The target is an HTH LytTR-type domain-containing protein from Eubacteriales.

Target sequence: MKICIPIKDEKSFQVCNDINNTPNIMIFDTNTKNFYVKNTSEMNLGRIVDYLLDNNIKRLISNVSIIHHHKYIACRDIIIYKPNISVDAFSNINLFSANRLVIDQKKH

Starting minibinder sequence: SERDRILAAVEEIARDARARGHAAAPRFIEIVQRRLTAFLEGLGGPIQIFVAEQELDDPNRHIYRVMAERNGRQYNFRVEITPESLTVRPLPN

The two are predicted to dock like this:
């Protein structure tokens, strides 16, 4: 399966607080163990979500602070997991694989 | 330090894999997973390992992220392999 994580840059892989306005996203494939980074600095949320859907990426590890952004993403069958922002993107994938991340279920 | 011992193990494993012609995934990932697991098990305690390859447009360059966890403490490394070089760098947690 493919997982999306907003990140600051390719040097630190520091997790960004929110997918909206993220400069980059990391895409990780759990089957192949491959990842890549996509520059999203000029992409709004709608374009990022379209990219996820077009690439069959149905799992997002991100805070989504604005409730109508959360609804927008969740209504498109993308499952949102709460990140640990104190560790990098690879550590968050490890937490996800261990079932240690909580699904972000917001009331819409 | 434990980080230096794990770094040395990753360097040795990566160097040997490259020398045997196994610089590319999936074989490199399998080798690192197996041998680093054996090394960490020899030290004792709970362990976890994560190895991933960064997708690149260059077929002659391989970049791997290696994470080892032992007793709740994580160690991260970046492995870069080209025809001319092999580097292993510790990374911040």
């Amino acid at each position: 399966m493919k997982i999306c994580i907003p990140i600051k840059d390719e040097k630190s892989f520091q997790v960004c607080n929110d997918i909206n306005n993220t400069p980059n996203i990391m895409i990780f494939d759990t089957n192949t163990k491959n990842f890549y980074v996509k520059n999203t600095s000029e992409m709004n949320l709608g374009r990022i979500v379209d990219y996820l859907l077009d690439n069959n990426i149905k799992r997002l590890i991100s805070n989504v602070s604005i409730i109508h952004h959360h609804k927008y993403i969740a209504c498109r069958d993308i499952i949102i997991y709460k990140p640990n922002i104190s560790v990098d993107a690879f550590s968050n994938i490890n937490l996800f694989s261990a079932n240690r991340l909580v699904i972000d279920q917001k009331k819409h | 330090s434990e980080r230096d011992r794990i770094l040395a193990a990753v360097e040795e494993i990566a160097r040997d894999a490259r020398a045997r012609g196994h610089a590319a995934a999936p074989r490199f990932i399998e080798i690192v997973q197996r041998r680093l697991t054996a090394f960490l098990e020899g030290l004792g305690g709970p362990i976890q390992i994560f190895v991933a390859e960064q997708e690149l447009d260059d077929p002659n360059r391989h970049i791997y992220r290696v994470m080892a966890e032992r007793n709740g403490r994580q160690y991260n490394f970046r492995v870069e392999i080209t025809p001319e070089s092999l580097t292993v760098r510790p990374l911040p947690n």

All structures and binding effects described here were computed with a model of the interface, and none was measured.

The first candidate carried F50W+Q54I, both in the binder's first strand. F50 had rested against target F28, F90 and I93, and Q54 against target F35. Predicted binding was much weaker than for the parent sequence, and the model could not place the binder reliably. Either mutation could have been responsible.

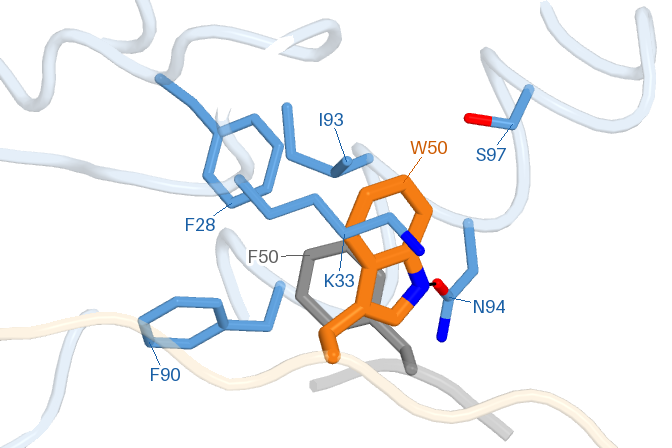
F50W is shown near target F28, F90 and I93, with the old side chain gray, the new one orange and target residues blue. These views use one predicted model apiece and draw its polar contacts as dashes; some don't hold up in repeat predictions, and the text doesn't count them.

In the same strand, V51W+Q54S replaced a valine that grazed target K33 and the glutamine lying on target F35. By the model, this candidate was far less likely to bind. No dependable complex emerged, so the effects of added bulk and a shortened side chain could not be separated.

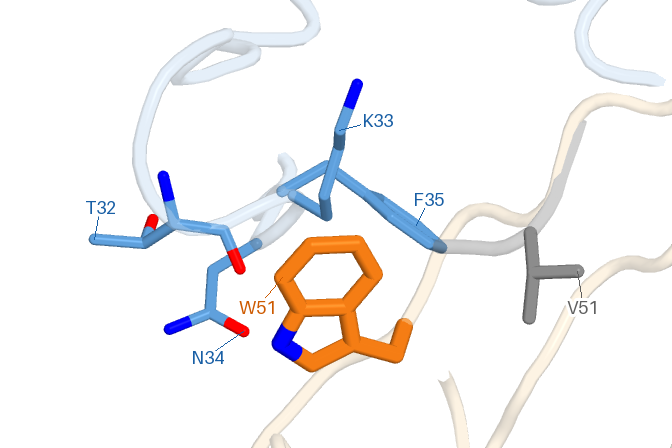
V51W is overlaid on the parent's pose beside target K33, N34 and F35.

Q54I alone changed the residue against target F35 from polar to hydrophobic. Predicted binding fell sharply, leaving no well-defined pose. Although isoleucine generally suits strands, this site may have preferred a flexible side chain with a polar end.

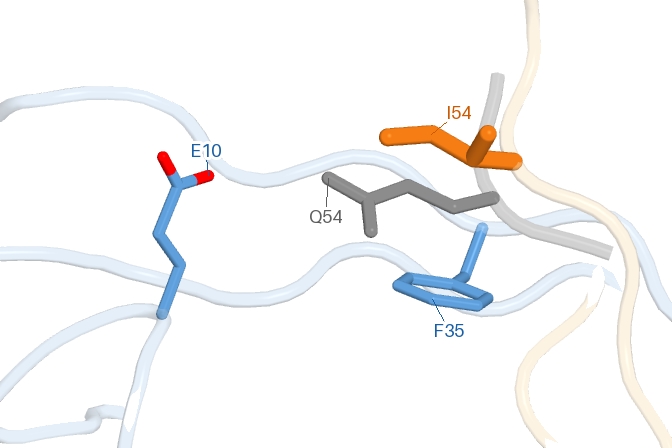
Q54I is shown with target E10 and F35.

F50W alone enlarged the ring that met target F28, F90 and I93. The model predicted weaker binding, a smaller loss than with F50W+Q54I. The binder's placement was uncertain, but the indole was plausibly too large for this hydrophobic patch.

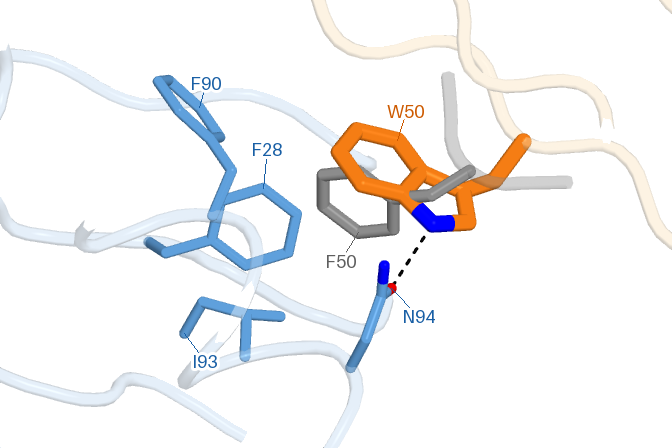
F50W appears among target F28, F90, I93 and N94.

A52Q+R65K altered two strands. A52, in the first, had touched target F28 and F35, while R65, in the second, had lain on target F90 and formed a salt bridge with D88. Predicted binding was much weaker, with no reliable pose. Since lysine preserved the charge, crowding by glutamine was a reasonable suspect, though the pair did not isolate it.

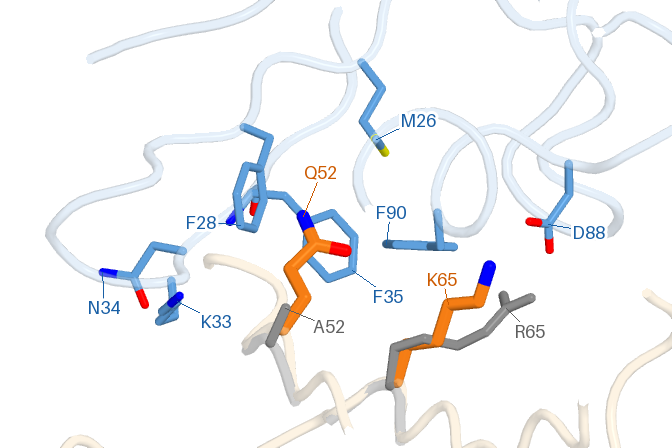
A52Q+R65K is overlaid on the parent's pose near target F28, F35, D88 and F90.

With A52L, a larger hydrophobic group replaced the methyl facing target F28 and F35. The model rated binding far less likely and settled on no clear arrangement. Leucine often packs well against aromatic rings, so the difficulty was probably a lack of room.

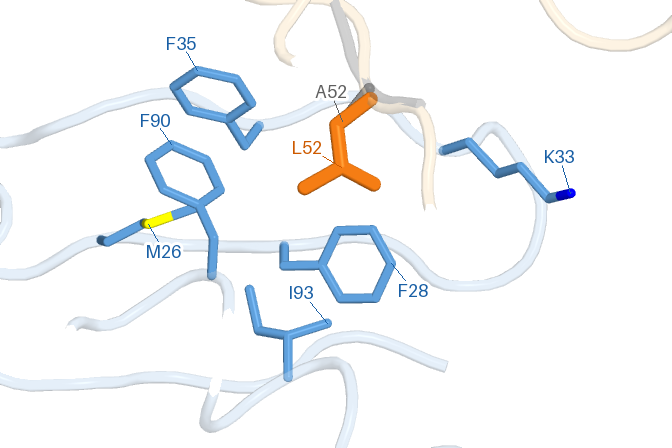
A52L is shown with target M26, F28 and F35.

E53L+Q54V made two adjacent first-strand residues hydrophobic. The backbone of E53 had hydrogen-bonded to those of target K33 and F35, and Q54 had leaned on F35. Binding was predicted to be much weaker. There was no trustworthy pose to explain this, although valine shared the branched, nonpolar character of the isoleucine tried at position 54.

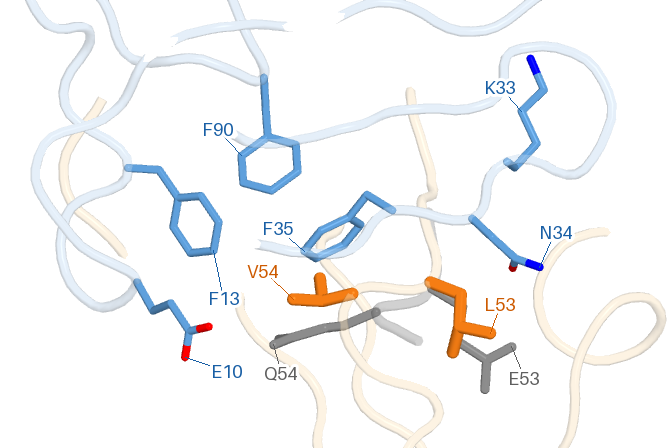
E53L+Q54V is superimposed on the parent's pose beside target E10, K33 and F35.

A52S added only a hydroxyl to the side chain touching target F28 and F35. This candidate was far less likely to bind, by the model, and could not be positioned with confidence. Together with leucine, serine suggested that even slight growth here was poorly tolerated, whatever its polarity.

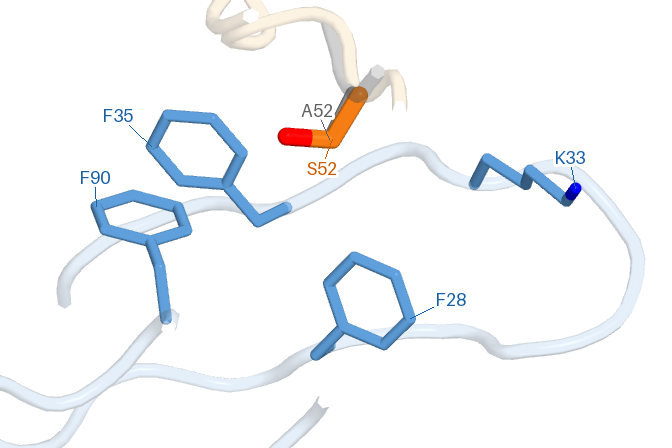
A52S is shown near target F28, K33 and F35.

A52G removed that same methyl from its contact with target F28 and F35. Predicted binding became much stronger, and this candidate became the parent sequence. G52 only brushed target K33 and F35. Binder R65 lost its salt bridge to target D88 but gained packing on F13 and F35, and the backbone of binder I49 gained a hydrogen bond to target N94. The methyl had probably acted as a wedge, keeping the strand from settling against the target's aromatic rings.

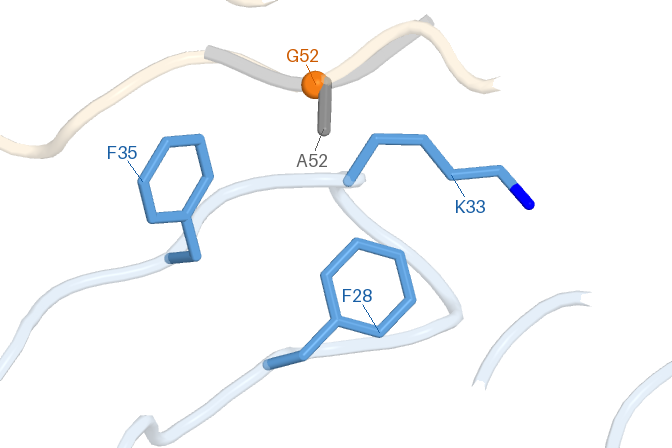
A52G is shown beside target F28, K33 and F35.

I29T+R65G shortened I29, which lay in the second helix against target K33, and removed the arginine covering target F13, F35 and F90. The result was weaker predicted binding. In a shifted pose, T29 had no steady contact and G65 hardly reached the target. The I49 hydrogen bond disappeared, while binder N76 and R78 formed new ones. Uncovering the aromatic patch was a likely cost, although I29T may have contributed.

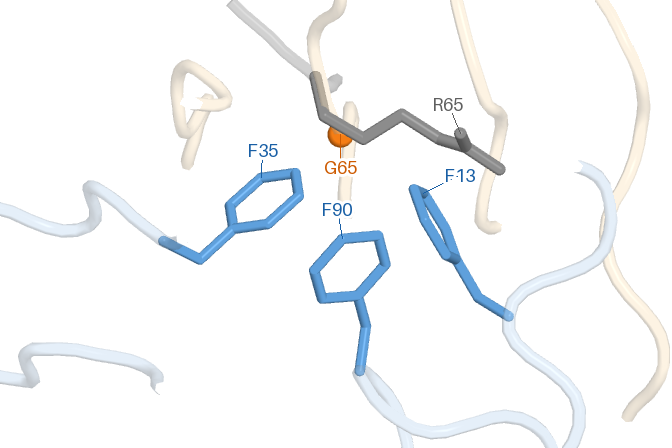
R65G is shown with target F13, F35 and F90.

F50H+Q54R put a more polar ring where F50 had met target F28, F90 and I93, and a positive charge where Q54 had met target F35. By the model, binding was far less likely, and no credible pose remained. Burying histidine in a hydrophobic patch may have been costly, but neither mutation was tested separately.

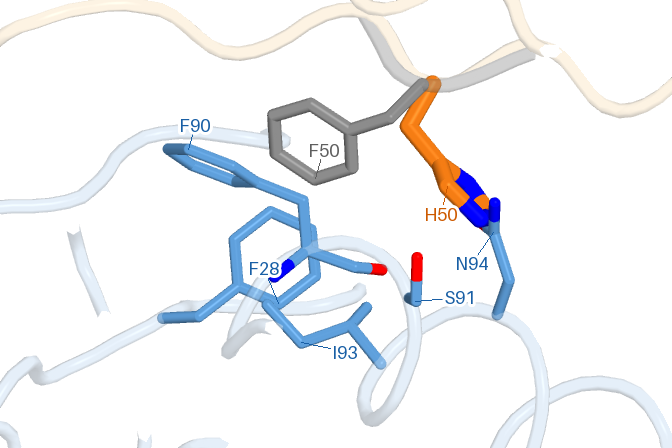
F50H is overlaid on the parent's pose among target F28, F90 and I93.

Q54K+R65Y exchanged the glutamine on target F35 and the arginine on target F13, F35 and F90. The model predicted much stronger binding, and both mutations entered the parent sequence. K54 formed a salt bridge with target E10, and Y65 lay against E10, F13 and F35. The binder shifted: its I29 moved from target K33 to N34, and its Q33 hydrogen-bonded to N34 and the K33 backbone. Backbone bonds from binder I49 to target N94 and from binder E53 to target K33 were lost. Charge pairing and aromatic packing plausibly both helped, in unknown shares.

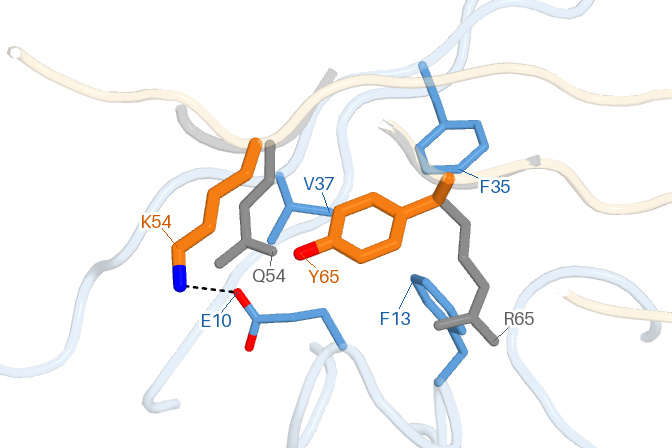
Q54K+R65Y is shown near target E10, F13 and F35, with the old binder laid onto the new pose.

I29L+N76L changed the helix residue on target N34 and a third-strand asparagine that scarcely reached target F13, D88 and F90. Predicted binding was stronger, and the pair was carried forward. L29 kept the N34 contact and L76 packed against F13 and F90, while binder Q74 lost a hydrogen bond to target D88. Better hydrophobic coverage by L76 was the likelier explanation, though no candidate isolated it.

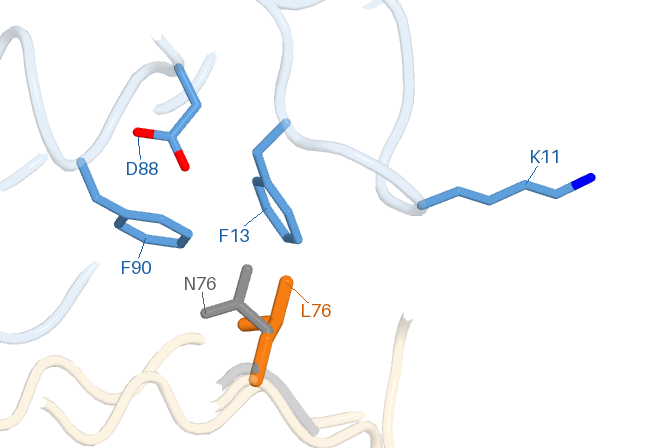
N76L is shown with target F13, D88 and F90.

Y65I substituted an aliphatic side chain for the ring on target E10, F13 and F35. Predicted binding was essentially unchanged, and the parent sequence kept tyrosine. I65 still touched both phenylalanines. Binder Q33 lost its hydrogen bonds, while binder K54 and Q74 gained bonds to target N24 and D88, respectively. Covering the phenylalanines apparently mattered more than having a ring.

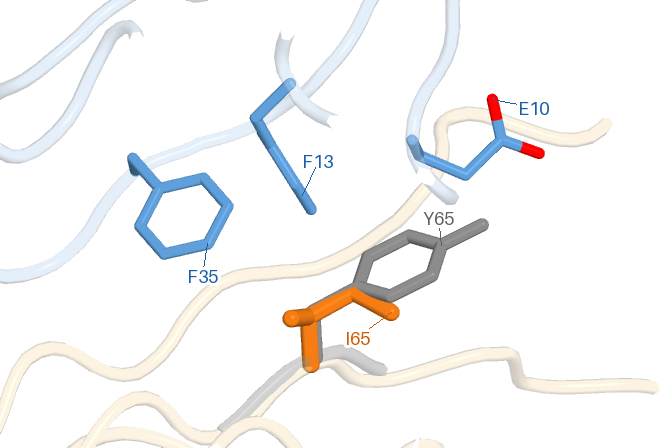
Y65I appears beside target E10, F13 and F35.

E53D+K54E shortened E53, which lay on target Y36 and paired with the backbone of F35 and V37, and reversed the charge facing target E10. This candidate was less likely to bind, by the model. D53 kept the backbone bonds but lost the Y36 packing, E54 sat close to the like-charged E10, and binder Q33 lost hydrogen bonds. Repulsion was a probable cause, perhaps compounded by the lost packing.

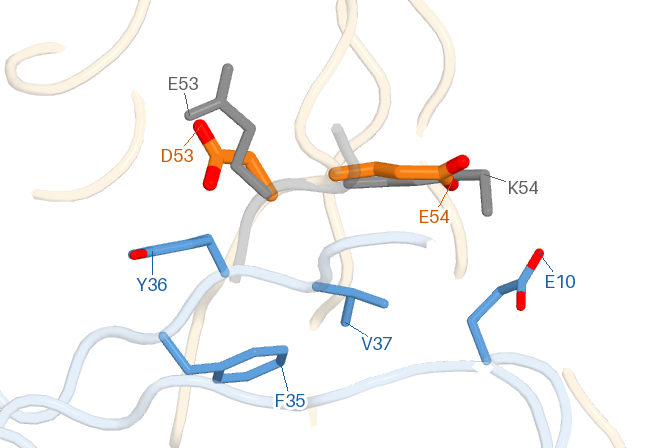
E53D+K54E is shown with target E10, F35, Y36 and V37.

Q33D+P92E replaced a second-helix glutamine, hydrogen-bonded to target N34 and the backbone of T32 and K33, and a loop proline that skimmed target K11. The model found binding about as likely as before, so the parent sequence stayed. Both new residues made only glancing contact, and binder V51 lost a backbone bond to target K33. New hydrogen bonds from binder E55 to target Y36 and from binder Y65 to target E10 may have compensated.

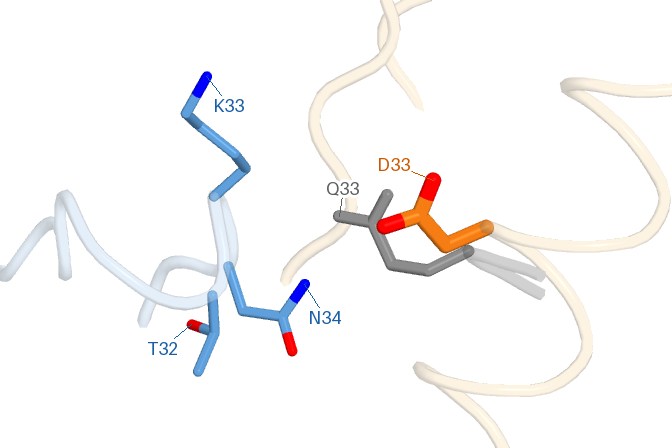
Q33D is shown beside target T32, K33 and N34.

The best candidate overall carried I29L+A52G+Q54K+R65Y+N76L, with a confidently modelled interface and much stronger predicted binding than the start.

Final sequence: SERDRILAAVEEIARDARARGHAAAPRFLEIVQRRLTAFLEGLGGPIQIFVGEKELDDPNRHIYYVMAERNGRQYLFRVEITPESLTVRPLPN

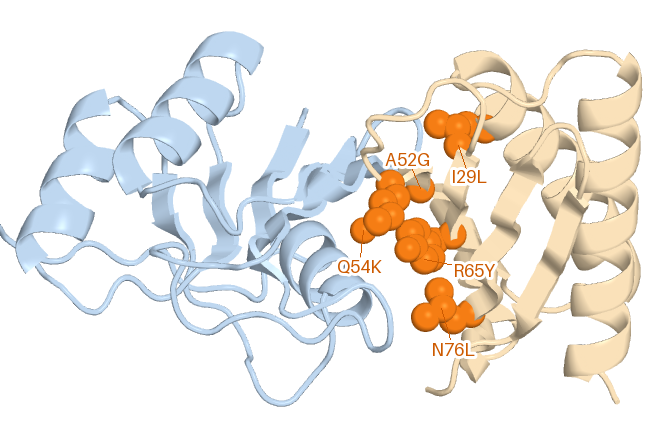
The final complex shows the target in pale blue and the binder in pale orange, with side chains that differ from the start as orange spheres.

The predictions favored a binder whose first strand paired with the target's K33–V37 strand through the backbone of V51, E53 and E55. Glycine was preferred at binder position 52, where alanine, serine and leucine all fared much worse. The target's aromatic face was best met by hydrophobic side chains: phenylalanine at binder position 50 against F28, F35, F90 and I93, tyrosine or isoleucine at 65 against F13 and F35, and probably leucine at 76 against F13 and F90.

Around that core, the favored design had lysine at 54 opposite target E10, glutamate at 53 on target Y36, and glutamate at 55 paired with target K38, whereas the hydrogen bonds of binder Q33 appeared replaceable. The predictions argued against a side chain at 52, tryptophan at 50 and isoleucine at 54. Less directly, from paired mutations, they also disfavored histidine at 50, an acidic residue at 54 and glycine at 65.